The starting design was an antibody Fv modelled against a type II toxin-antitoxin system RelE/ParE family toxin from Hyphomicrobiales. All structures and binding outcomes here were predictions of interface quality, untested by experiment.

Target: MKIEFTRAAIRDLQSLRQHIGGNDPMAARRVGERILQAVDIVRKNPGIGRLIDRDNVREWSIPGLPYVIPYRASKDQLEILRVFHVRRRRPDHWL

Starting design: VH: EVQLVQSGAEVKKPGASVKVSCKASGFTITDFYMHWVRQRPGQGLEWIGWIFAGIGKPMFDPKFQGKARITVDASISTAYLELSRLRSDDTAVYYCSRFFLDYWGQGTLVTVSS VL: AVVMTQTPLSLPVTLGQPASISCKSSQSLSSSSTLSFLNWFQQRPGQSPKRLIYLASYRDSGVPDRFSGSGSGTDFTLKISRVEAEDLGVYYCWQNYTDVSTFGQGTKLEIK

Modelled complex:
Amino acid sequence: MKIEFTRAAIRDLQSLRQHIGGNDPMAARRVGERILQAVDIVRKNPGIGRLIDRDNVREWSIPGLPYVIPYRASKDQLEILRVFHVRRRRPDHWL
Amino acid sequence: EVQLVQSGAEVKKPGASVKVSCKASGFTITDFYMHWVRQRPGQGLEWIGWIFAGIGKPMFDPKFQGKARITVDASISTAYLELSRLRSDDTAVYYCSRFFLDYWGQGTLVTVSS
Amino acid sequence: AVVMTQTPLSLPVTLGQPASISCKSSQSLSSSSTLSFLNWFQQRPGQSPKRLIYLASYRDSGVPDRFSGSGSGTDFTLKISRVEAEDLGVYYCWQNYTDVSTFGQGTKLEIK
Repeated sequence: MKIEFTRAAIRDLQSLRQHIGGNDPMAARRVGERILQAVDIVRKNPGIGRLIDRDNVREWSIPGLPYVIPYRASKDQLEILRVFHVRRRRPDHWL
Repeated sequence: EVQLVQSGAEVKKPGASVKVSCKASGFTITDFYMHWVRQRPGQGLEWIGWIFAGIGKPMFDPKFQGKARITVDASISTAYLELSRLRSDDTAVYYCSRFFLDYWGQGTLVTVSS
Repeated sequence: AVVMTQTPLSLPVTLGQPASISCKSSQSLSSSSTLSFLNWFQQRPGQSPKRLIYLASYRDSGVPDRFSGSGSGTDFTLKISRVEAEDLGVYYCWQNYTDVSTFGQGTKLEIK
């Protein structure tokens, strides 16, 4: 299954890395590896996220971190839509 | 500091069972993959299986399916490998590891002999 | 299951010279052009394995820069630019692309 990050997801990851990694680059690396594990869990278990009633989007909460991963899965592709902090407002629609 | 400390060496007879423990510190055990890996004398590494306690159900290499059980007790931050119906070719060092195998326990020698 | 084939199985070396170890998988380990689920480990005699490289090419913390990983798809390589005595031991590739992960057979790095 191919992994595709949207532009918005990449921007989310860059913002998160800057926020965490300003004075602690090792913390930013550790969080990045945790996000990679979450993406791998979802890739191997695409039905595990809570279904959000729009556009076939599911949401996986990253264990032990205050982040969620909205995603869309097909047979051949996993699309990572965002990497949100849990208190952040969700958009009205997904691309 | 991440540490994985395993239980001591075991000597078993054929047909017995063994349960190896792996105590984790420096991280929350339910937040990470936990793996078990075997190394028979003079042989390479063999992956046994993994568990992610957040999902619950372990996954095994087919050759260990029905022979191995993997569990986690989050209250004591400990992962377990249980092997049943031991044979002499189950004699090996058994390692626990976490995540994408970034930290390893010291290994537990299990000797199966009559 | 994914078969991981390492070559050579034994690699005699002269200290100070380069070394190269190949790992080939029976199926692609790449989820994207930048994500290959292939990892390299070192095991010194009498020790637990130690991760060197993850995602085919990223060095783990504390791993000397003489170690490098490359490759994608089914073909991967670990290189040591100049072998030191502390590098002797057995090297393993490991794939975590599939639910059932697998190790290669190992490559023993030893002095000529």

Numbering runs sequentially along each chain, not by an antibody scheme. Binder residues are marked VH or VL, and unmarked residues belong to the target.

The Fv sat mainly along one target helix. VH Asp31 formed a salt bridge with Arg34, while VH Phe32, Tyr33, Phe52, Phe99 and Phe100 laid aromatic rings along the stretch from Glu33 to Ile41. VL Leu55 rested against Leu36, and VL Arg51 paired with Glu33. CDR-L3 made backbone hydrogen bonds to Arg43 and Lys44, and CDR-L1 covered Ile3 on a target strand. This design was the first reference, the best design so far against which a step was judged.

Step 1 applied VH Tyr33Asn, and predicted binding went down sharply. In CDR-H1, the tyrosine had lain against Gln37 and Ile41, with a hydrogen bond to Asp40 and a backbone hydrogen bond to Gln37. The variant could not be placed reliably, so its contacts were unknown. Asparagine can form hydrogen bonds, but was probably too short to span these partners.

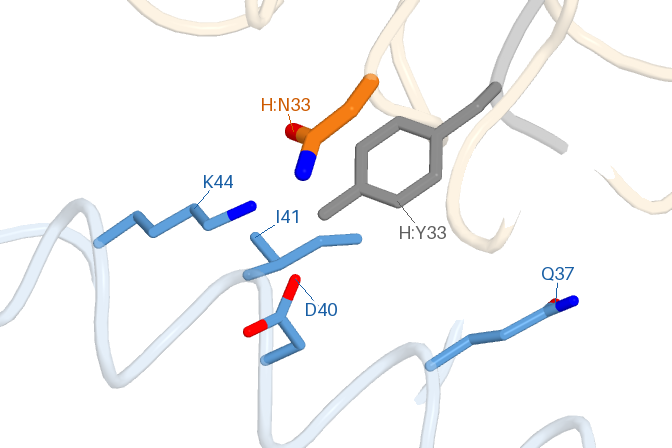
VH Tyr33Asn, with the old side chain in gray, the new one in orange, and target Gln37, Asp40, Ile41 and Lys44 in blue. Only one of the repeated predictions is pictured each time, with dashes for its possible hydrogen bonds; the text follows the consensus of the predictions, so the two can differ.

With VH Tyr33Arg introduced in step 2, predicted affinity fell steeply, and no dependable pose emerged. Arginine offered length and a charge complementary to Asp40, but its flexible chain presumably could not replace a ring seated on Gln37 and Ile41.

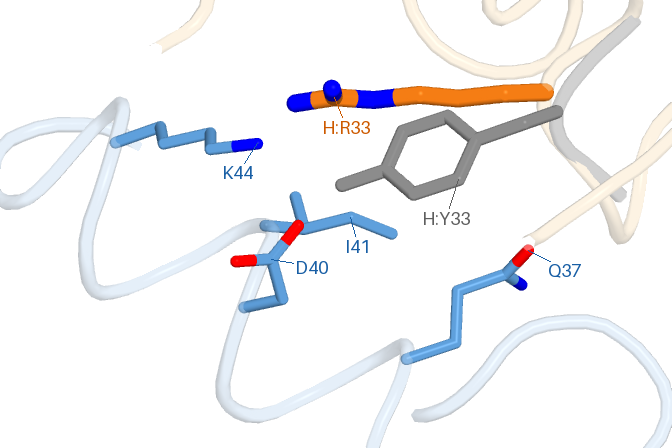
VH Tyr33Arg laid onto the reference pose, beside target Gln37, Asp40, Ile41 and Lys44.

Once VL Tyr54Asp + VL Ser61Asp was made in step 3, the modelled interaction was badly undermined. The framework tyrosine had only grazed Arg29 and Glu33, and the CDR-L2 serine had grazed Met26 and Arg29. Such light contacts did not explain the loss of a credible pose, although added negative charge near Glu33 may have contributed.

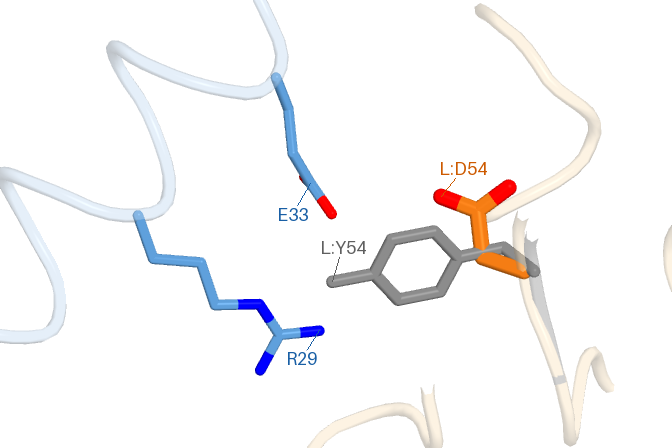
VL Tyr54Asp superposed on the reference pose, with target Arg29 and Glu33.

Step 4 compared VH Tyr33Phe with the reference, and the computed outcome was strongly negative for binding. Phenylalanine kept the ring and removed only the hydroxyl, yet the Fv's placement became uncertain. This suggested that packing on Gln37 and Ile41 was not enough, and that the hydrogen bond to Asp40 mattered too.

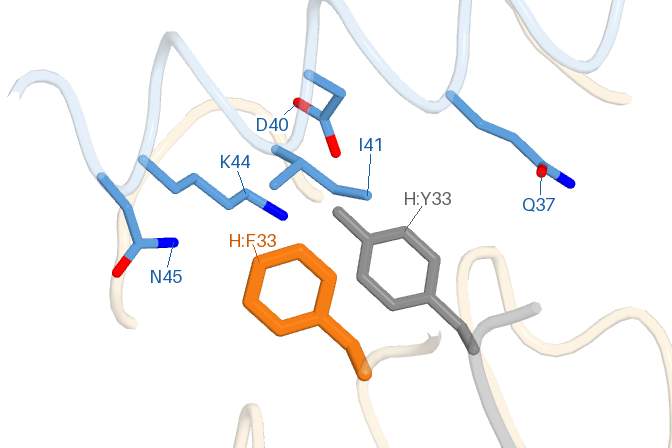
VH Tyr33Phe among target Gln37, Asp40, Ile41, Lys44 and Asn45.

As a result of VH Tyr33Asn + VL Tyr97Gln in step 5, much predicted affinity was lost, along with any reliable pose. VL Tyr97 in CDR-L3 had leaned on Arg43 and made a backbone hydrogen bond to it. Since the VH edit had been very costly alone, the pair said little about the glutamine.

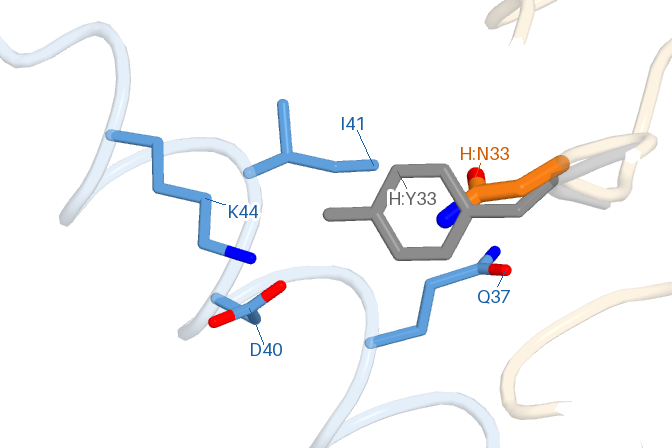
VH Tyr33Asn placed on the reference pose, near target Gln37, Asp40, Ile41 and Lys44.

When step 6 applied VH Tyr33His + VL Leu35Met, predicted binding went far down, and the complex was left unresolved. Histidine is aromatic and polar, but its shorter reach may have missed Asp40. VL Leu35 in CDR-L1 had no consistent target contact, though an effect on loop shape could not be excluded.

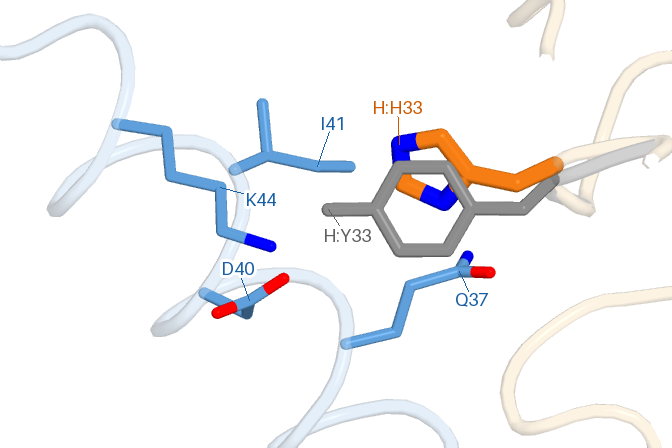
VH Tyr33His overlaid on the reference pose, with target Gln37, Asp40, Ile41 and Lys44.

With VL Ser32Asp introduced in step 7, computed affinity fell heavily. This CDR-L1 serine had merely brushed Ile3, and the variant gave no trustworthy pose to inspect. A carboxylate is costly to strip of water beside a hydrophobic residue, which offered one possible reason.

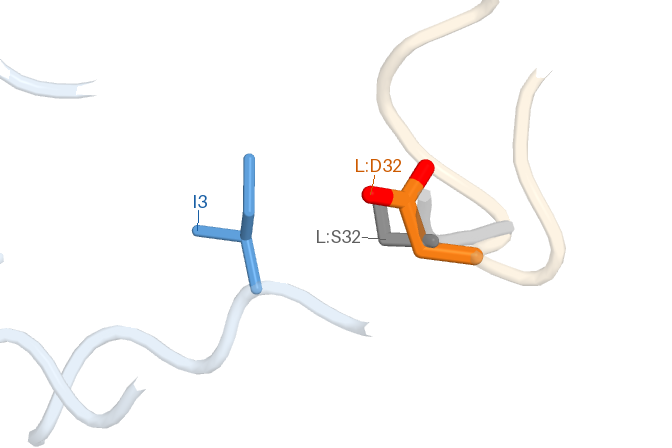
VL Ser32Asp laid onto the reference pose, next to target Ile3.

Once VH Ile55Met + VL Thr98Ile was made in step 8, the predicted interaction was severely weakened. VH Ile55 in CDR-H2 had nestled against Ile48, and VL Thr98 in CDR-L3 had lightly met Lys44. Flexible methionine may have fitted the hydrophobic contact less well, or the new isoleucine may have crowded CDR-L3. No firm pose resulted, and the two effects could not be separated.

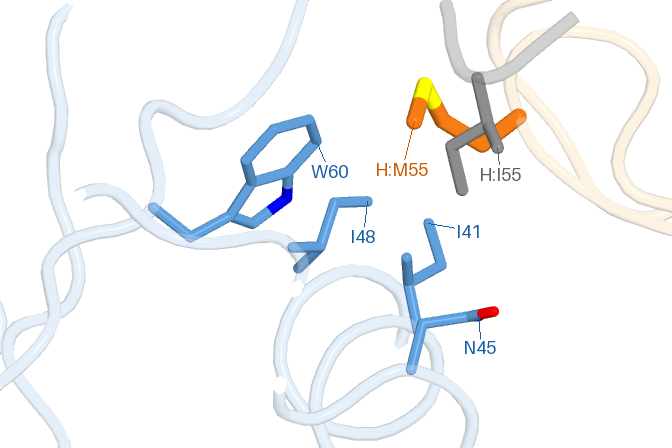
VH Ile55Met with target Ile41, Asn45, Ile48 and Trp60.

Step 9 set VH Phe99Tyr + VL Tyr97Asn against the reference, with a very negative result for computed binding and no settled pose. VH Phe99 in CDR-H3 had lain across Glu33 and Gln37, where an extra hydroxyl might have lacked room. The VL edit also removed the ring that had rested on Arg43, so either could have been responsible.

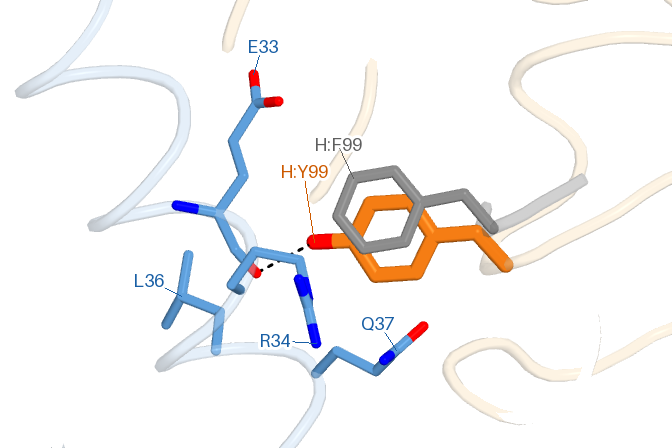
VH Phe99Tyr beside target Glu33, Arg34, Leu36 and Gln37.

As a result of VL Tyr54Arg in step 10, a great deal of predicted affinity was lost. The tyrosine had sat at the fringe of Arg29 and Glu33, and the variant could not be positioned with confidence. Repulsion from Arg29 was conceivable, but the earlier pair containing aspartate here had also fared badly, so the neutral ring itself may have been useful.

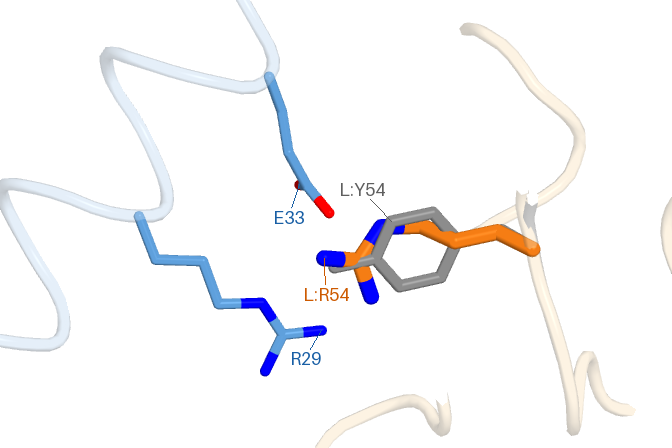
VL Tyr54Arg superposed on the reference pose, near target Arg29 and Glu33.

When VH Tyr33Ile + VL Leu55Tyr was applied in step 11, modelled binding dropped sharply, leaving no convincing pose. Isoleucine had no side-chain donor for Asp40. In CDR-L2, tyrosine may also have been too bulky for the spot where VL Leu55 had met Leu36, though that edit was not isolated.

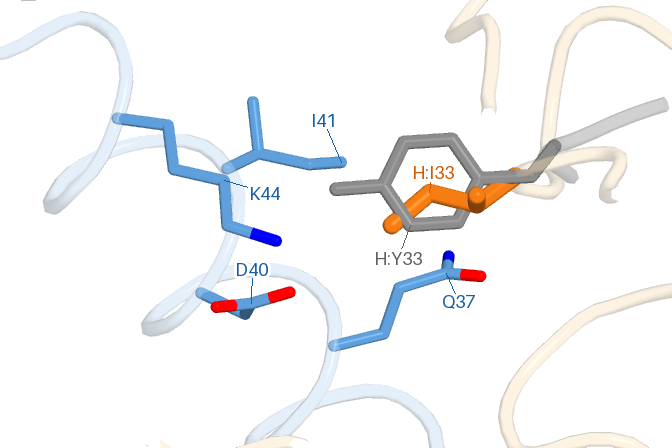
VH Tyr33Ile with target Gln37, Asp40, Ile41 and Lys44.

With VH Phe99Ser introduced in step 12, predicted affinity fell, plainly but less drastically. The serine made a hydrogen bond to Gln37 in place of the ring's packing on Glu33 and Gln37. Elsewhere, VH Tyr33 lost its backbone hydrogen bond to Gln37, and VL Asp60 came close to the like-charged Glu33. The new polar contact apparently did not repay the lost packing and these shifts.

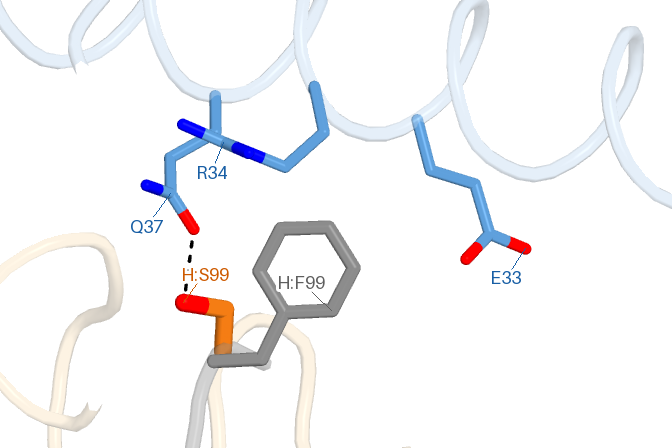
VH Phe99Ser beside target Glu33, Arg34 and Gln37.

Once VH Phe99Glu + VL Asn96Tyr was made in step 13, the computed interaction was greatly undermined and the pose became unreliable. Glutamate put a negative charge where the ring had touched Glu33, a likely repulsion. The bulky tyrosine may also have disturbed the backbone hydrogen bond between VL Asn96 and Lys44.

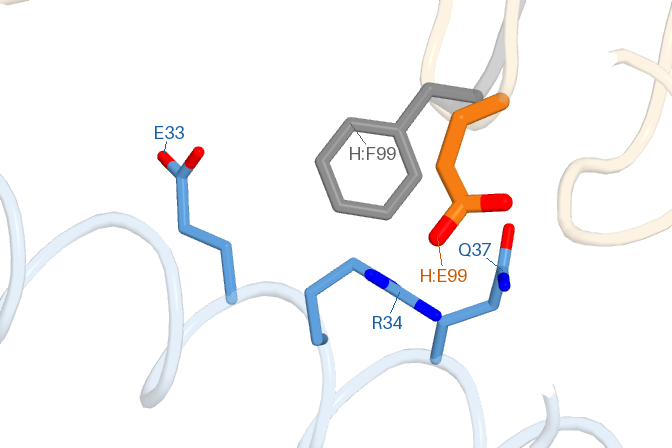
VH Phe99Glu overlaid on the reference pose, with target Glu33, Arg34 and Gln37.

Step 14 compared VL Thr98Ser with the reference, still the starting design, and the computed outcome was positive for binding. Where threonine had only skimmed Lys44, serine made a backbone hydrogen bond to it, and VL Ser30 gained another to Lys2. Removing a methyl group while keeping the hydroxyl plausibly let the VL loops settle closer. The edit was carried forward in the new reference.

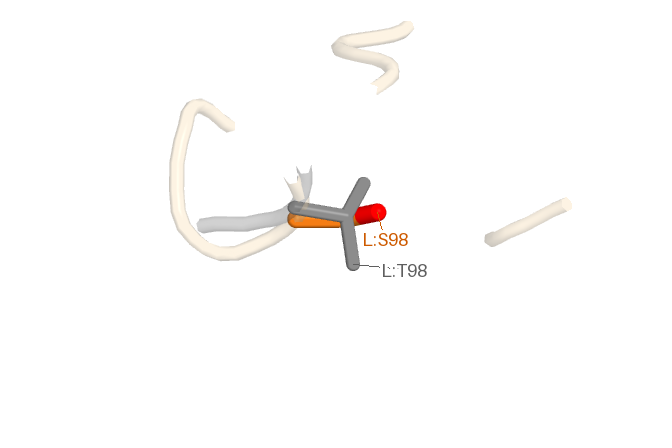
VL Thr98Ser, with no target residue near enough to be drawn.

As a result of VH Phe100Tyr + VL Tyr97Lys in step 15, predicted affinity suffered a large loss, with no secure pose. In the new reference, VH Phe100 pressed on Leu36 and Asp40, while VL Tyr97 hydrogen-bonded to the backbone of Met1 and kept its backbone bond to Arg43. A hydroxyl buried near Leu36 or a positive charge near Arg43 could each have been unfavorable.

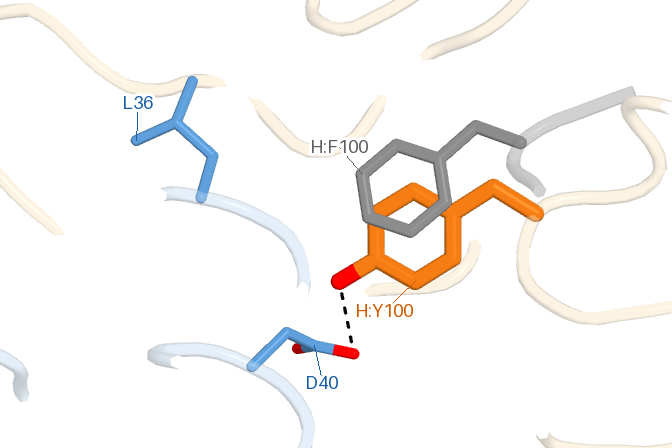
VH Phe100Tyr with target Leu36 and Asp40.

When step 16 applied VH Asp31Gly + VH Tyr33Trp, expected binding went down steeply, and the Fv had no clear placement. Glycine removed the side chain that had paired with Arg34 at a position that also touched Pro63, and it may have loosened the backbone bond to Gln37. Tryptophan brought a larger ring without tyrosine's hydroxyl. Either change could have disrupted CDR-H1.

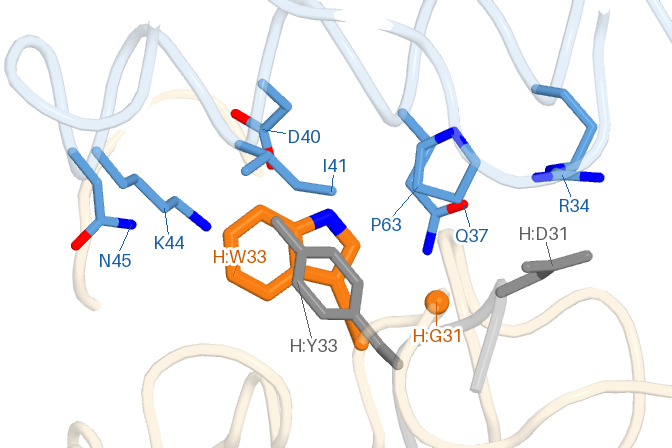
VH Asp31Gly + VH Tyr33Trp among target Arg34, Gln37, Asp40, Ile41, Lys44, Asn45 and Pro63.

With VH Phe32Tyr + VL Ser31Ala introduced in step 17, predicted affinity rose, and both edits entered the reference. VH Tyr32 lay against Arg34 as phenylalanine had. VL Ala31 kept the packing and backbone-to-backbone hydrogen bond with Ile3 but gave up serine's bond to the Met1 backbone, and VL Phe37 no longer packed against Ile3. These contacts did not explain the gain. Alanine may have suited the hydrophobic Ile3, but neither edit could be credited alone.

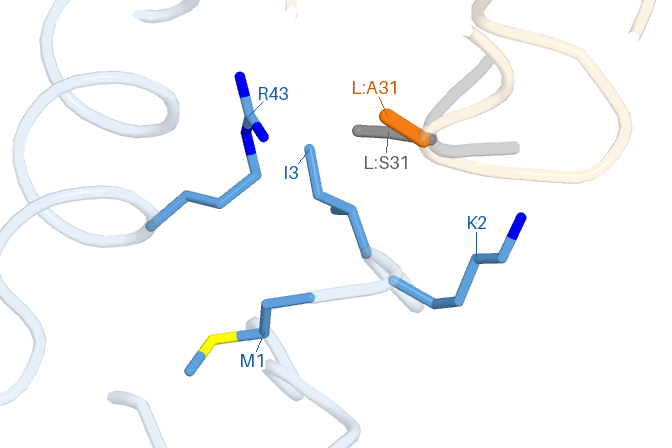
VL Ser31Ala with target Met1, Lys2, Ile3 and Arg43.

The best design overall thus carried VH Phe32Tyr + VL Ser31Ala + VL Thr98Ser. It had a confidently modelled interface and was predicted to bind far better than the start.

Final design: VH: EVQLVQSGAEVKKPGASVKVSCKASGFTITDYYMHWVRQRPGQGLEWIGWIFAGIGKPMFDPKFQGKARITVDASISTAYLELSRLRSDDTAVYYCSRFFLDYWGQGTLVTVSS VL: AVVMTQTPLSLPVTLGQPASISCKSSQSLSASSTLSFLNWFQQRPGQSPKRLIYLASYRDSGVPDRFSGSGSGTDFTLKISRVEAEDLGVYYCWQNYSDVSTFGQGTKLEIK

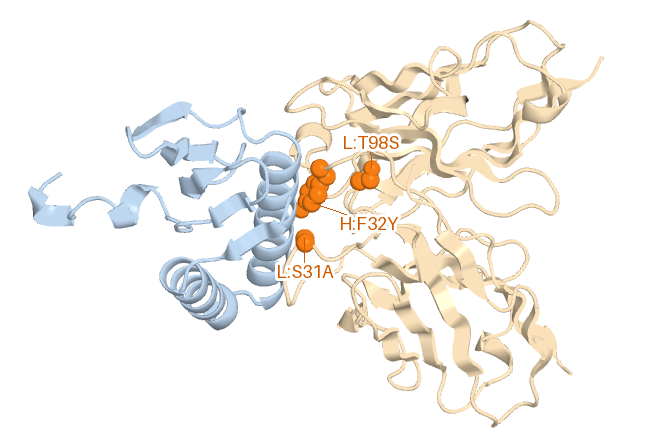
The whole final complex, with the target in pale blue, the binder in pale orange and the side chains changed from the start as orange spheres.

The predictions favored a binder that covered the target helix with aromatic rings. The clearest preference was for tyrosine at VH 33, combining packing on Gln37 and Ile41 with a hydrogen bond to Asp40. Phenylalanine was favored at VH 99 over Glu33 and Gln37. The final model also used VH Phe100 and VL Leu55 on Leu36, hydrophobic VH Phe52 and Ile55 on Ile41 and Ile48, and acidic VH Asp31 with aromatic VH Tyr32 on Arg34, though none of these was tested singly. VL Asp60 supplied a salt bridge to Arg29.

Near the target's first residues and the end of the helix, the predictions favored backbone hydrogen bonds from CDR-L1 and CDR-L3, with small, neutral residues at VL 31, 32 and 98, and with VL Asn96 and Tyr97 retained. They disfavored replacing VH Tyr33, even with phenylalanine, removing the ring at VH 99, and putting charge at lightly contacting positions such as VL 32 and 54.